# A minibinder against a Latilactobacillus MarR regulator

A histidine stood where a loop turned into a helix, and both helices of a small binder reached toward it. It belonged to our target, a MarR family transcriptional regulator from Latilactobacillus. All structures and outcomes here came from computation, and none from experiment.

The target: MTELSNELFQTFNKVIHHYRHYYGMQFSSDHRSVSQIRILKRLNIENGQMQGALAESLDIRPSSLTECLHKLESKHYINRRPDHHDRRITHVFITAAGRAVLKEALDGRNEFTETLFGSLTPDEQQALNELLNKLEDTLADTQHFDFMAEFTKRLAQTKL

The starting binder, 66 residues long: MTREELEELYDWLSGGYEYSKFSLQLMAFYDDVEIDPNFSVEDYQDYADITEELMEEVEEKLEEMQ

Computed backbone of the complex, before any changes:
């Protein structure tokens, strides 16, 4: 039991260690770019959405969306146009440049998963996924500690 | 705070920052990922912002000790 489990732990950590290095190479280090990807994805599916509907579907504050849209517009990834009948309504459109940058980001995600799992057969990938889900279910059931709740609690108590 | 206490705080902040950043990226690229039902994407974003600011303050204080 413990000998095989210790071996498994070592191998798992080596995979995670290599994953972290490769992950940093494939994905943006700036957490703010995440909102830009989310916005571009929604517009790529349904272009021309009302700005208010977009904020609601993304579950973010209207002011936060406005800031992100300013940045995306300055990069020419989106355009904003007032509604033809009600100028207080703004419609948001992804541009060709916005679609190109989104495609590059999604292609990078796909390359990453192919690099990580592509040496496994489909049957091996399925078996691994089932084992990982079993582990995740066990951890979720036995861990009532919420990382974010504890992190945010200590963060609120932190003073410099 | 001592230099050692500031370094420990930085390491702790860095861990939380990386956790939030990774969570945000999963939720950005995959439509059905829910990491913590009590925290929205915007919550992760807000806490990443706060954490980054504190990390910068810790770095400034460590620089003052050199």
């Amino acid at each position: 039991m413990t000998e095989l489990s210790n071996e498994l732990f070592q191998t798992f950590n080596k995979v995670i260690h290599h994953y972290r290095h490769y992950y940093g190479m494939q994905f943006s280090s700036d957490h703010r770019s995440v909102s830009q990807i989310r916005i571009l994805k929604r517009l790529n599916i349904e272009n021309g959405q009302m700005q208010g509907a977009l904020a609601e579907s993304l579950d973010i504050r209207p002011s936060s969306l406005t800031e992100c849209l300013h940045k995306l517009e300055s990069k020419h990834y989106i355009n904003r146009r007032p509604d033809h009948h009600d100028r207080r309504i703004t419609h948001v459109f992804i541009t060709a440049a916005g679609r190109a940058v989104l495609k590059e980001a999604l292609d990078g995600r796909n390359e990453f998963t192919e690099t990580l799992f592509g040496s496994l057969t489909p049957d091996e990938q399925q078996a691994l996924n089932e084992l990982l889900n079993k582990l995740e279910d066990t951890l979720a059931d036995t861990q009532h500690f919420d990382f974010m709740a504890e992190f945010t609690k200590r963060l609120a108590q932190t003073k410099l | 705070m001592t230099r050692e206490e500031l370094e420990e705080l930085y390491d702790w902040l860095s861990g939380g920052y990386e956790y939030s950043k990774f969570s945000l990226q999963l939720m950005a690229f995959y439509d059905d990922v829910e990491i913590d039902p009590n925290f929205s994407v915007e919550d992760y974003q807000d806490y990443a912002d706060i954490t980054e600011e504190l990390m910068e303050e810790v770095e400034e204080k460590l620089e003052e000790m050199q």

That histidine was His31. Nearby, the target offered Arg32 and Arg61, and farther along its chain lay a greasy stretch including Met148, Phe151 and Leu155. Each mutant changed the binder and was compared with the baseline, the best design so far.

## The greasy stretch and its edges

Gly16Val was predicted to diminish binding. Glycine, in the first helix, had only grazed the target's Phe147 and Phe151. Valine rested against Phe151, but binder Glu8 lost its salt bridge to Arg154, suggesting that the added bulk shifted the fit.

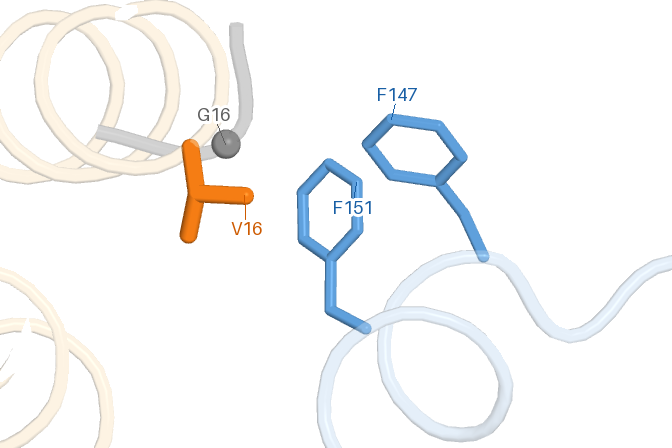
Gly16Val beside Phe147 and Phe151, with the old side chain gray, the new one orange and target residues blue. These views use one predicted model apiece and draw its polar contacts as dashes; the description keeps to bonds found in a majority of the models.

Asp46Trp, in the second helix, was inferior by the score. Aspartate had formed a salt bridge with the target's Arg61, whereas tryptophan merely brushed Leu155. A charge pair had apparently been traded for very little.

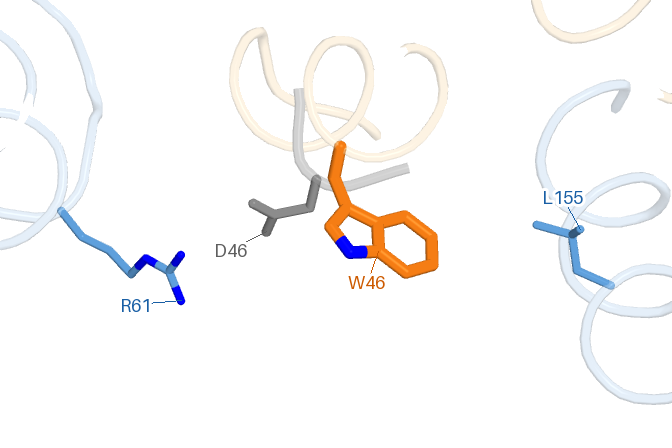
Asp46Trp with target Arg61 and Leu155.

Lys61Phe left predicted binding about the same. Near the end of the second helix, both side chains leaned on the target's Leu160, so the ring found no new partner.

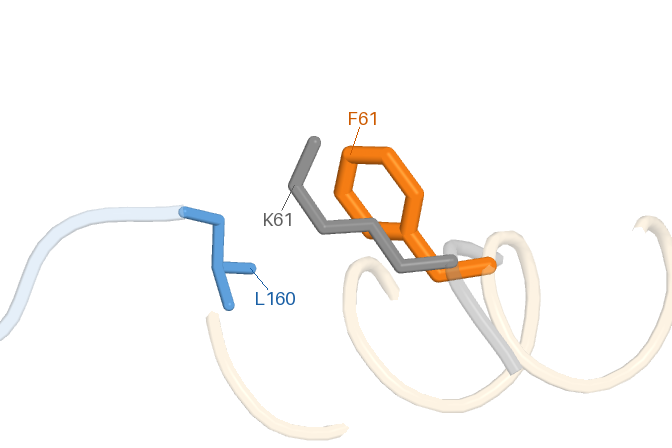
Lys61Phe with target Leu160.

## Around His31

The mutant combining Lys21Trp, Glu42Lys and Asp49Tyr was expected to be a weaker binder. Tryptophan lay against the target's His31 and Val34 but gave up lysine's hydrogen bond to the Ser29 backbone. Lys42 put a positive charge near target Arg61, where glutamate had made a salt bridge. Tyr49 touched Arg32, without aspartate's salt bridge to it or hydrogen bond to His31. Any of these losses could have mattered.

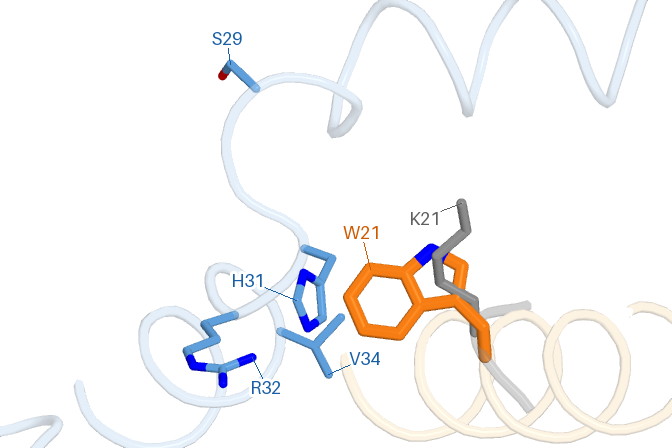
Lys21Trp with target Ser29, His31, Arg32 and Val34.

Together, Tyr19Leu, Leu24Phe and Asp49Trp were predicted to diminish binding sharply. The binder's Tyr19 had covered target Phe147 and Met148, Leu24 had met Val34, and Asp49 had engaged His31 and Arg32. The mutant could not be placed reliably, so its contacts offered no explanation.

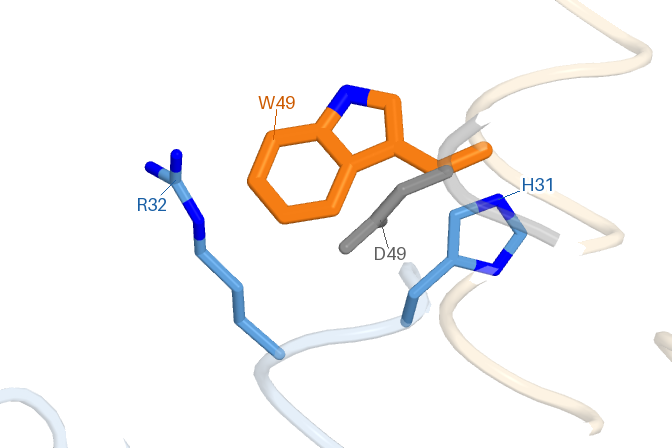
Asp49Trp with target His31 and Arg32.

## Facing Phe151

Trp12Tyr came out far inferior by the score. This first-helix tryptophan had spanned the target's Phe151, Arg154 and Leu155. With tyrosine, the modelled complex was too uncertain to show what the smaller ring did.

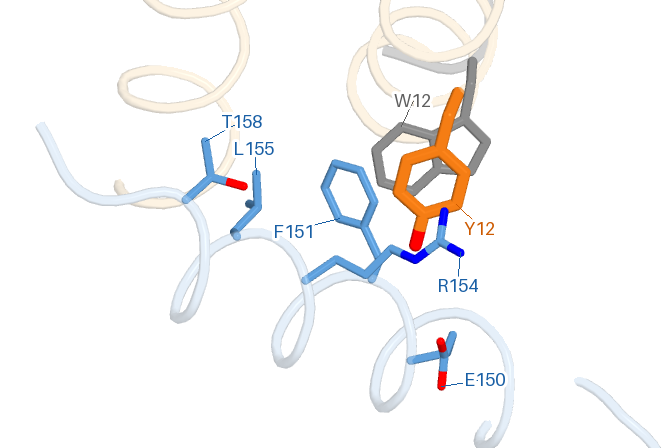
Trp12Tyr with target Phe151, Arg154, Leu155 and their neighbors.

Ser20Met was predicted to boost binding. Serine had hardly reached the target's Met148, while methionine settled against both Met148 and Phe151. A flexible, nonpolar chain plausibly filled space beside these greasy residues. This mutant became the baseline.

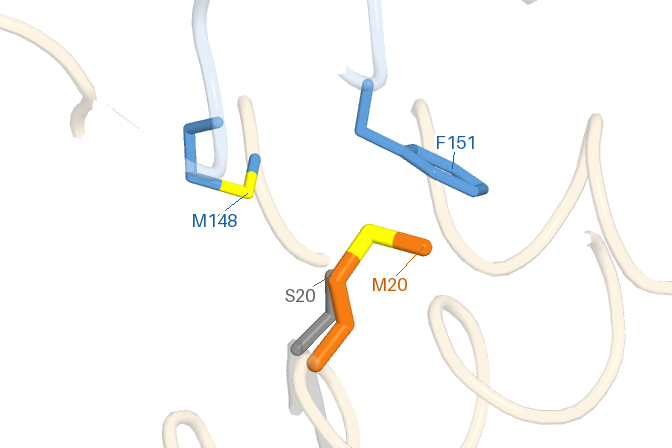
Ser20Met with target Met148 and Phe151.

## The binder's loop and its flanks

Tyr30Phe, Asn38Asp and Leu54Val together were level with the baseline by the score. In the loop, Phe30 kept tyrosine's contact with target Arg109, and Asp38 set a negative charge near target Asp146. In the second helix, the shorter Val54 drew back from Leu155 and Leu160. The combination tolerated both apparent drawbacks.

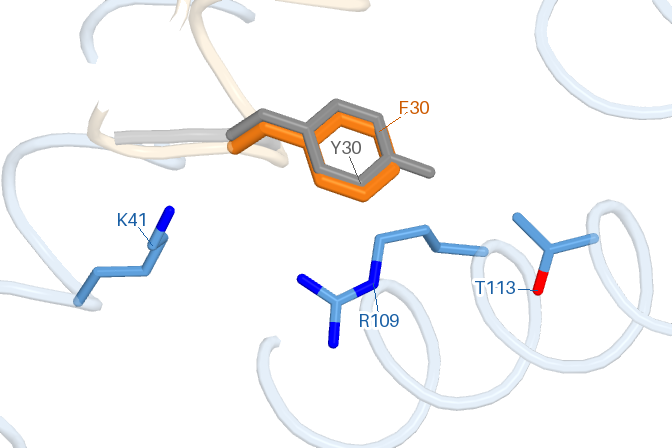
Tyr30Phe, from the triple mutant, with target Lys41, Arg109 and Thr113.

Tyr30Phe alone also made no real difference to predicted binding. Either ring lay against the target's Arg109, so the hydroxyl seemed dispensable.

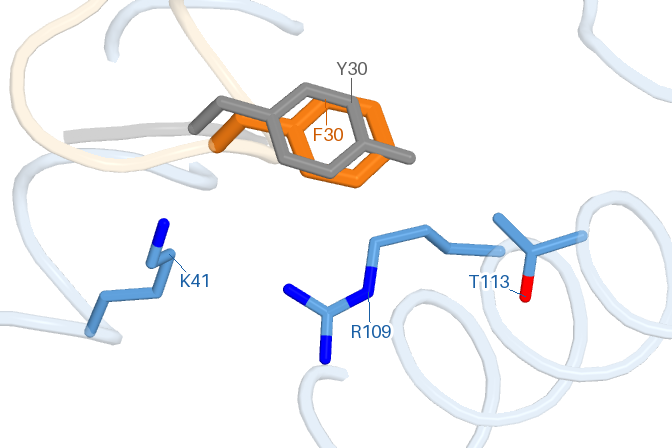
Tyr30Phe with target Lys41, Arg109 and Thr113.

With Leu24Ala, Glu42Arg and Gln45Phe, the design was expected to be a weaker binder. Alanine kept leucine's contact with target Val34 but lost His31. Phe45 met His31 at the cost of glutamine's hydrogen bond to Ser35. Arg42 replaced the salt bridge to target Arg61 with like charges side by side, a plausible culprit, though never tested alone.

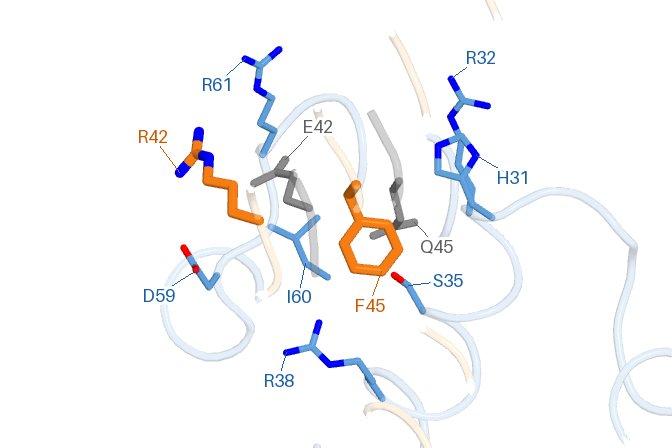
Glu42Arg and Gln45Phe with target His31, Ser35, Asp59, Arg61 and their neighbors.

## The aromatic patch and the nearby helices

Gly16Glu was predicted to diminish binding severely. Where glycine had left room, glutamate pressed against the target's Phe147 and Phe151, and binder Tyr19 lost Met148. As with valine, crowding seemed likely, now with a charge against nonpolar rings as well.

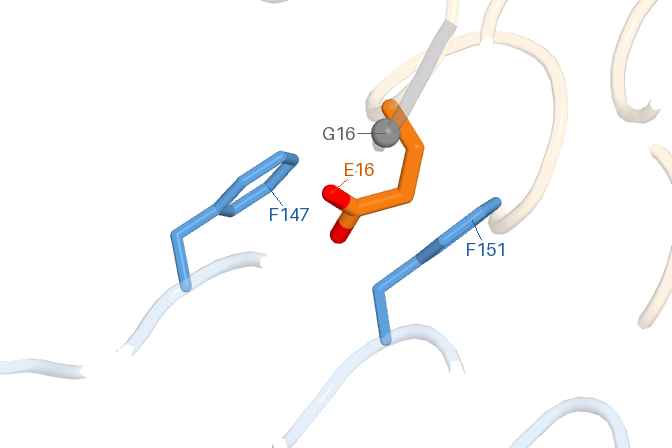
Gly16Glu with target Phe147 and Phe151.

The trio Phe22Ile, Asp49Glu and Thr51Tyr was far inferior by the score. Isoleucine lost phenylalanine's contact with the target's Tyr19, and the longer Glu49 only skimmed His31 and Arg32. Tyr51 added to threonine's Phe151 contact, bonding to its backbone and reaching Leu155, but binder Trp12 lost Leu155. The blame could not be divided among the three.

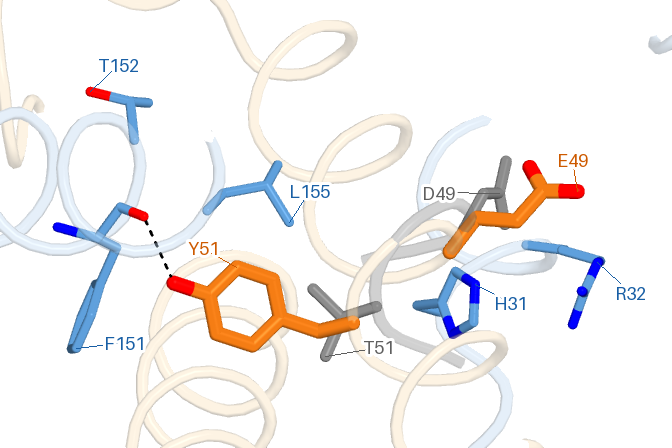
Thr51Tyr and Asp49Glu with target His31, Arg32, Phe151, Thr152 and Leu155.

Phe22Met with Val41Trp was expected to be a stronger binder. Methionine preserved the contact with target Tyr19. Valine, early in the second helix, had touched only Arg38, whereas tryptophan spread across the target's Val34, Ser35, Arg38 and Ile60. That broader coverage was the likelier cause, although neither change was isolated. Both were carried forward.

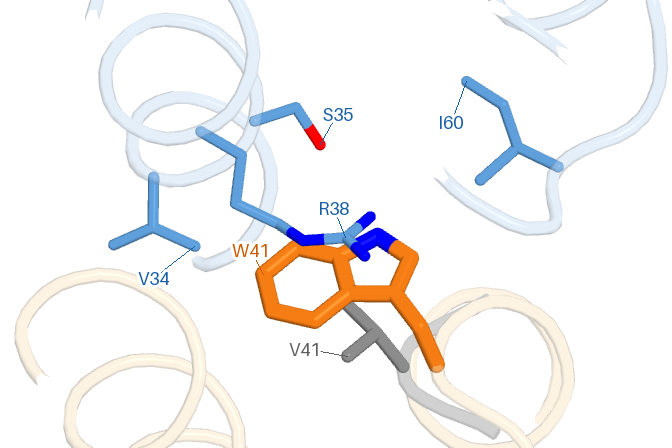
Val41Trp with target Val34, Ser35, Arg38 and Ile60.

On this baseline, Trp12Tyr left predicted binding essentially unchanged. Tyrosine held the target's Phe151 and Arg154 while losing Leu155. Given its earlier result, the cost of the smaller ring apparently depended on the rest of the interface. Tryptophan stayed.

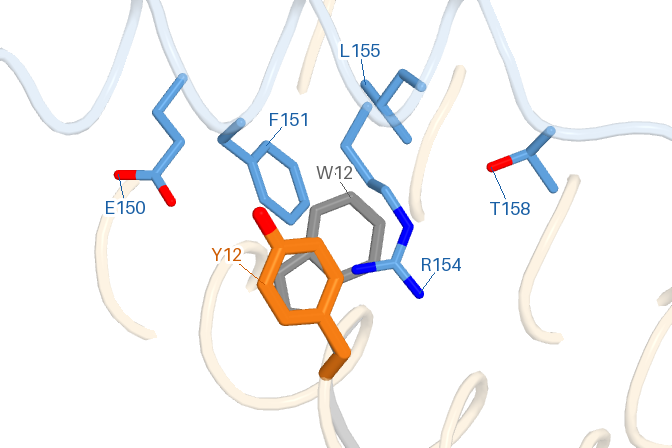
Trp12Tyr with target Phe151, Arg154, Leu155 and their neighbors.

## The polar face and the Arg109 pocket

Lys21Arg, Asp49Ser and Glu52Lys together proved superior by the score. Arginine hydrogen-bonded to the backbone of target Ser28, where lysine had used Ser29. Ser49 retained the hydrogen bond to His31, Lys52 had no lasting partner, and both salt bridges to Arg32 disappeared. Meanwhile, binder Tyr17 gained hydrogen bonds to the Ser29 and His31 backbone, which may have outweighed that loss. All three changes entered the baseline, with no way to credit any one.

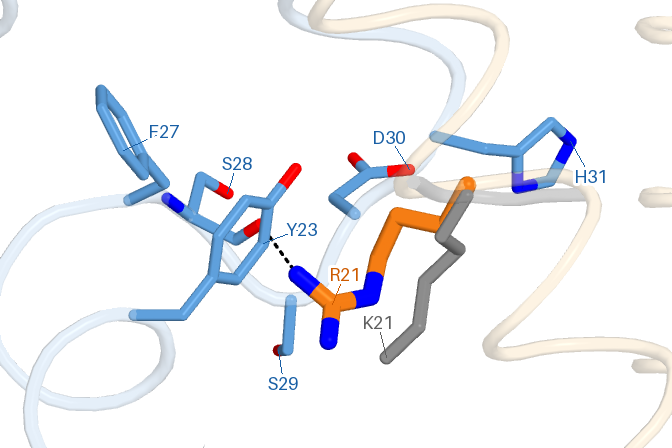
Lys21Arg with target Ser28, Ser29, His31 and their neighbors.

Glu42Asp neither boosted nor diminished predicted binding appreciably. The shorter acid lost the hydrogen bond to target Ser64 but kept Ile60 and the salt bridge and backbone bond to Arg61. Charge seemed to matter more than reach, and glutamate remained.

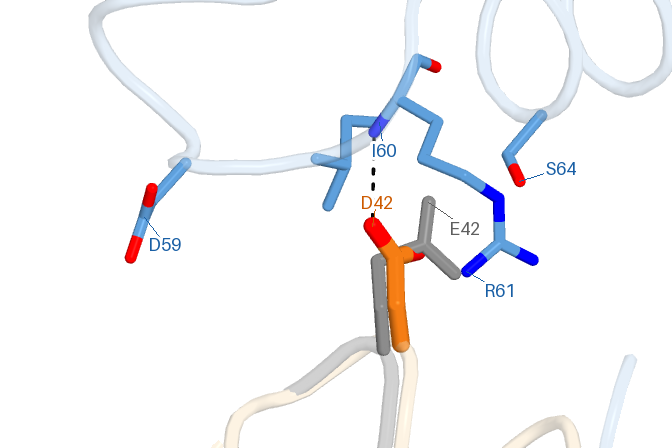
Glu42Asp with target Asp59, Ile60, Arg61 and Ser64.

Phe29Val paired with Glu42Ala was expected to be a much weaker binder. At the end of the first helix, phenylalanine had nestled among the target's Phe27, Ile37, Ala105, Leu106 and Arg109. Valine kept the backbone bonds to Lys41 and Arg109 but left most of that pocket empty. Ala42 bonded through its backbone to Asp59 and gave up Ile60, Arg61 and Ser64. Two likely anchors had gone at once.

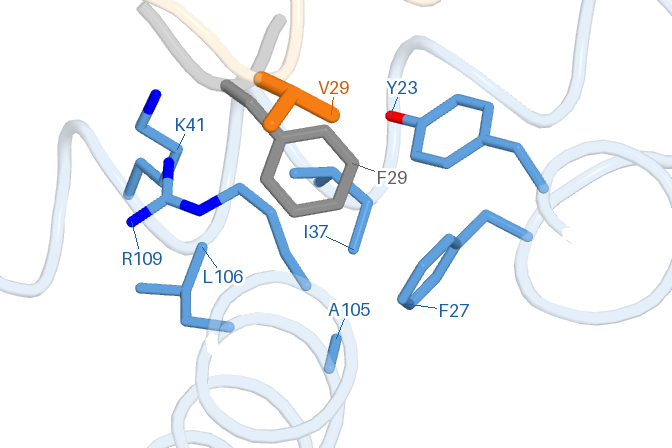
Phe29Val with target Phe27, Ile37, Ala105, Leu106, Arg109 and their neighbors.

## What this target wanted

The best design carried Ser20Met, Lys21Arg, Phe22Met, Val41Trp, Asp49Ser and Glu52Lys. It was far superior to the start by the score, with a confidently modelled interface.

Its sequence: MTREELEELYDWLSGGYEYMRMSLQLMAFYDDVEIDPNFSWEDYQDYASITKELMEEVEEKLEEMQ

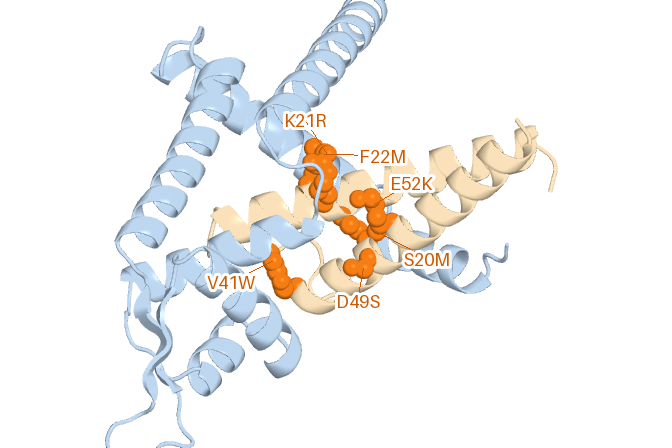
The whole final complex, with the target pale blue, the binder pale orange and side chains that differ from the start as orange spheres.

Against the target's Met148 and Phe151, the predictions favored methionine at binder position 20, flanked by aromatics at 12 and 19, with tryptophan the safer choice at 12. On evidence from combined changes, they also favored tryptophan at 41 over Val34 and Ile60, and phenylalanine at 29 in the pocket beside Arg109.

The polar face suited acids at binder positions 42 and 46, facing target Arg61, and hydrogen-bonding side chains at 17, 21, 45 and 49, around His31. Salt bridges to Arg32 appeared optional, and binder positions 30 and 61 tolerated phenylalanine.

The predictions argued against enlarging the binder's Gly16 or putting tryptophan at 46. Less directly, they discouraged a positive charge at 42, a large ring at 49 and a small side chain at 29.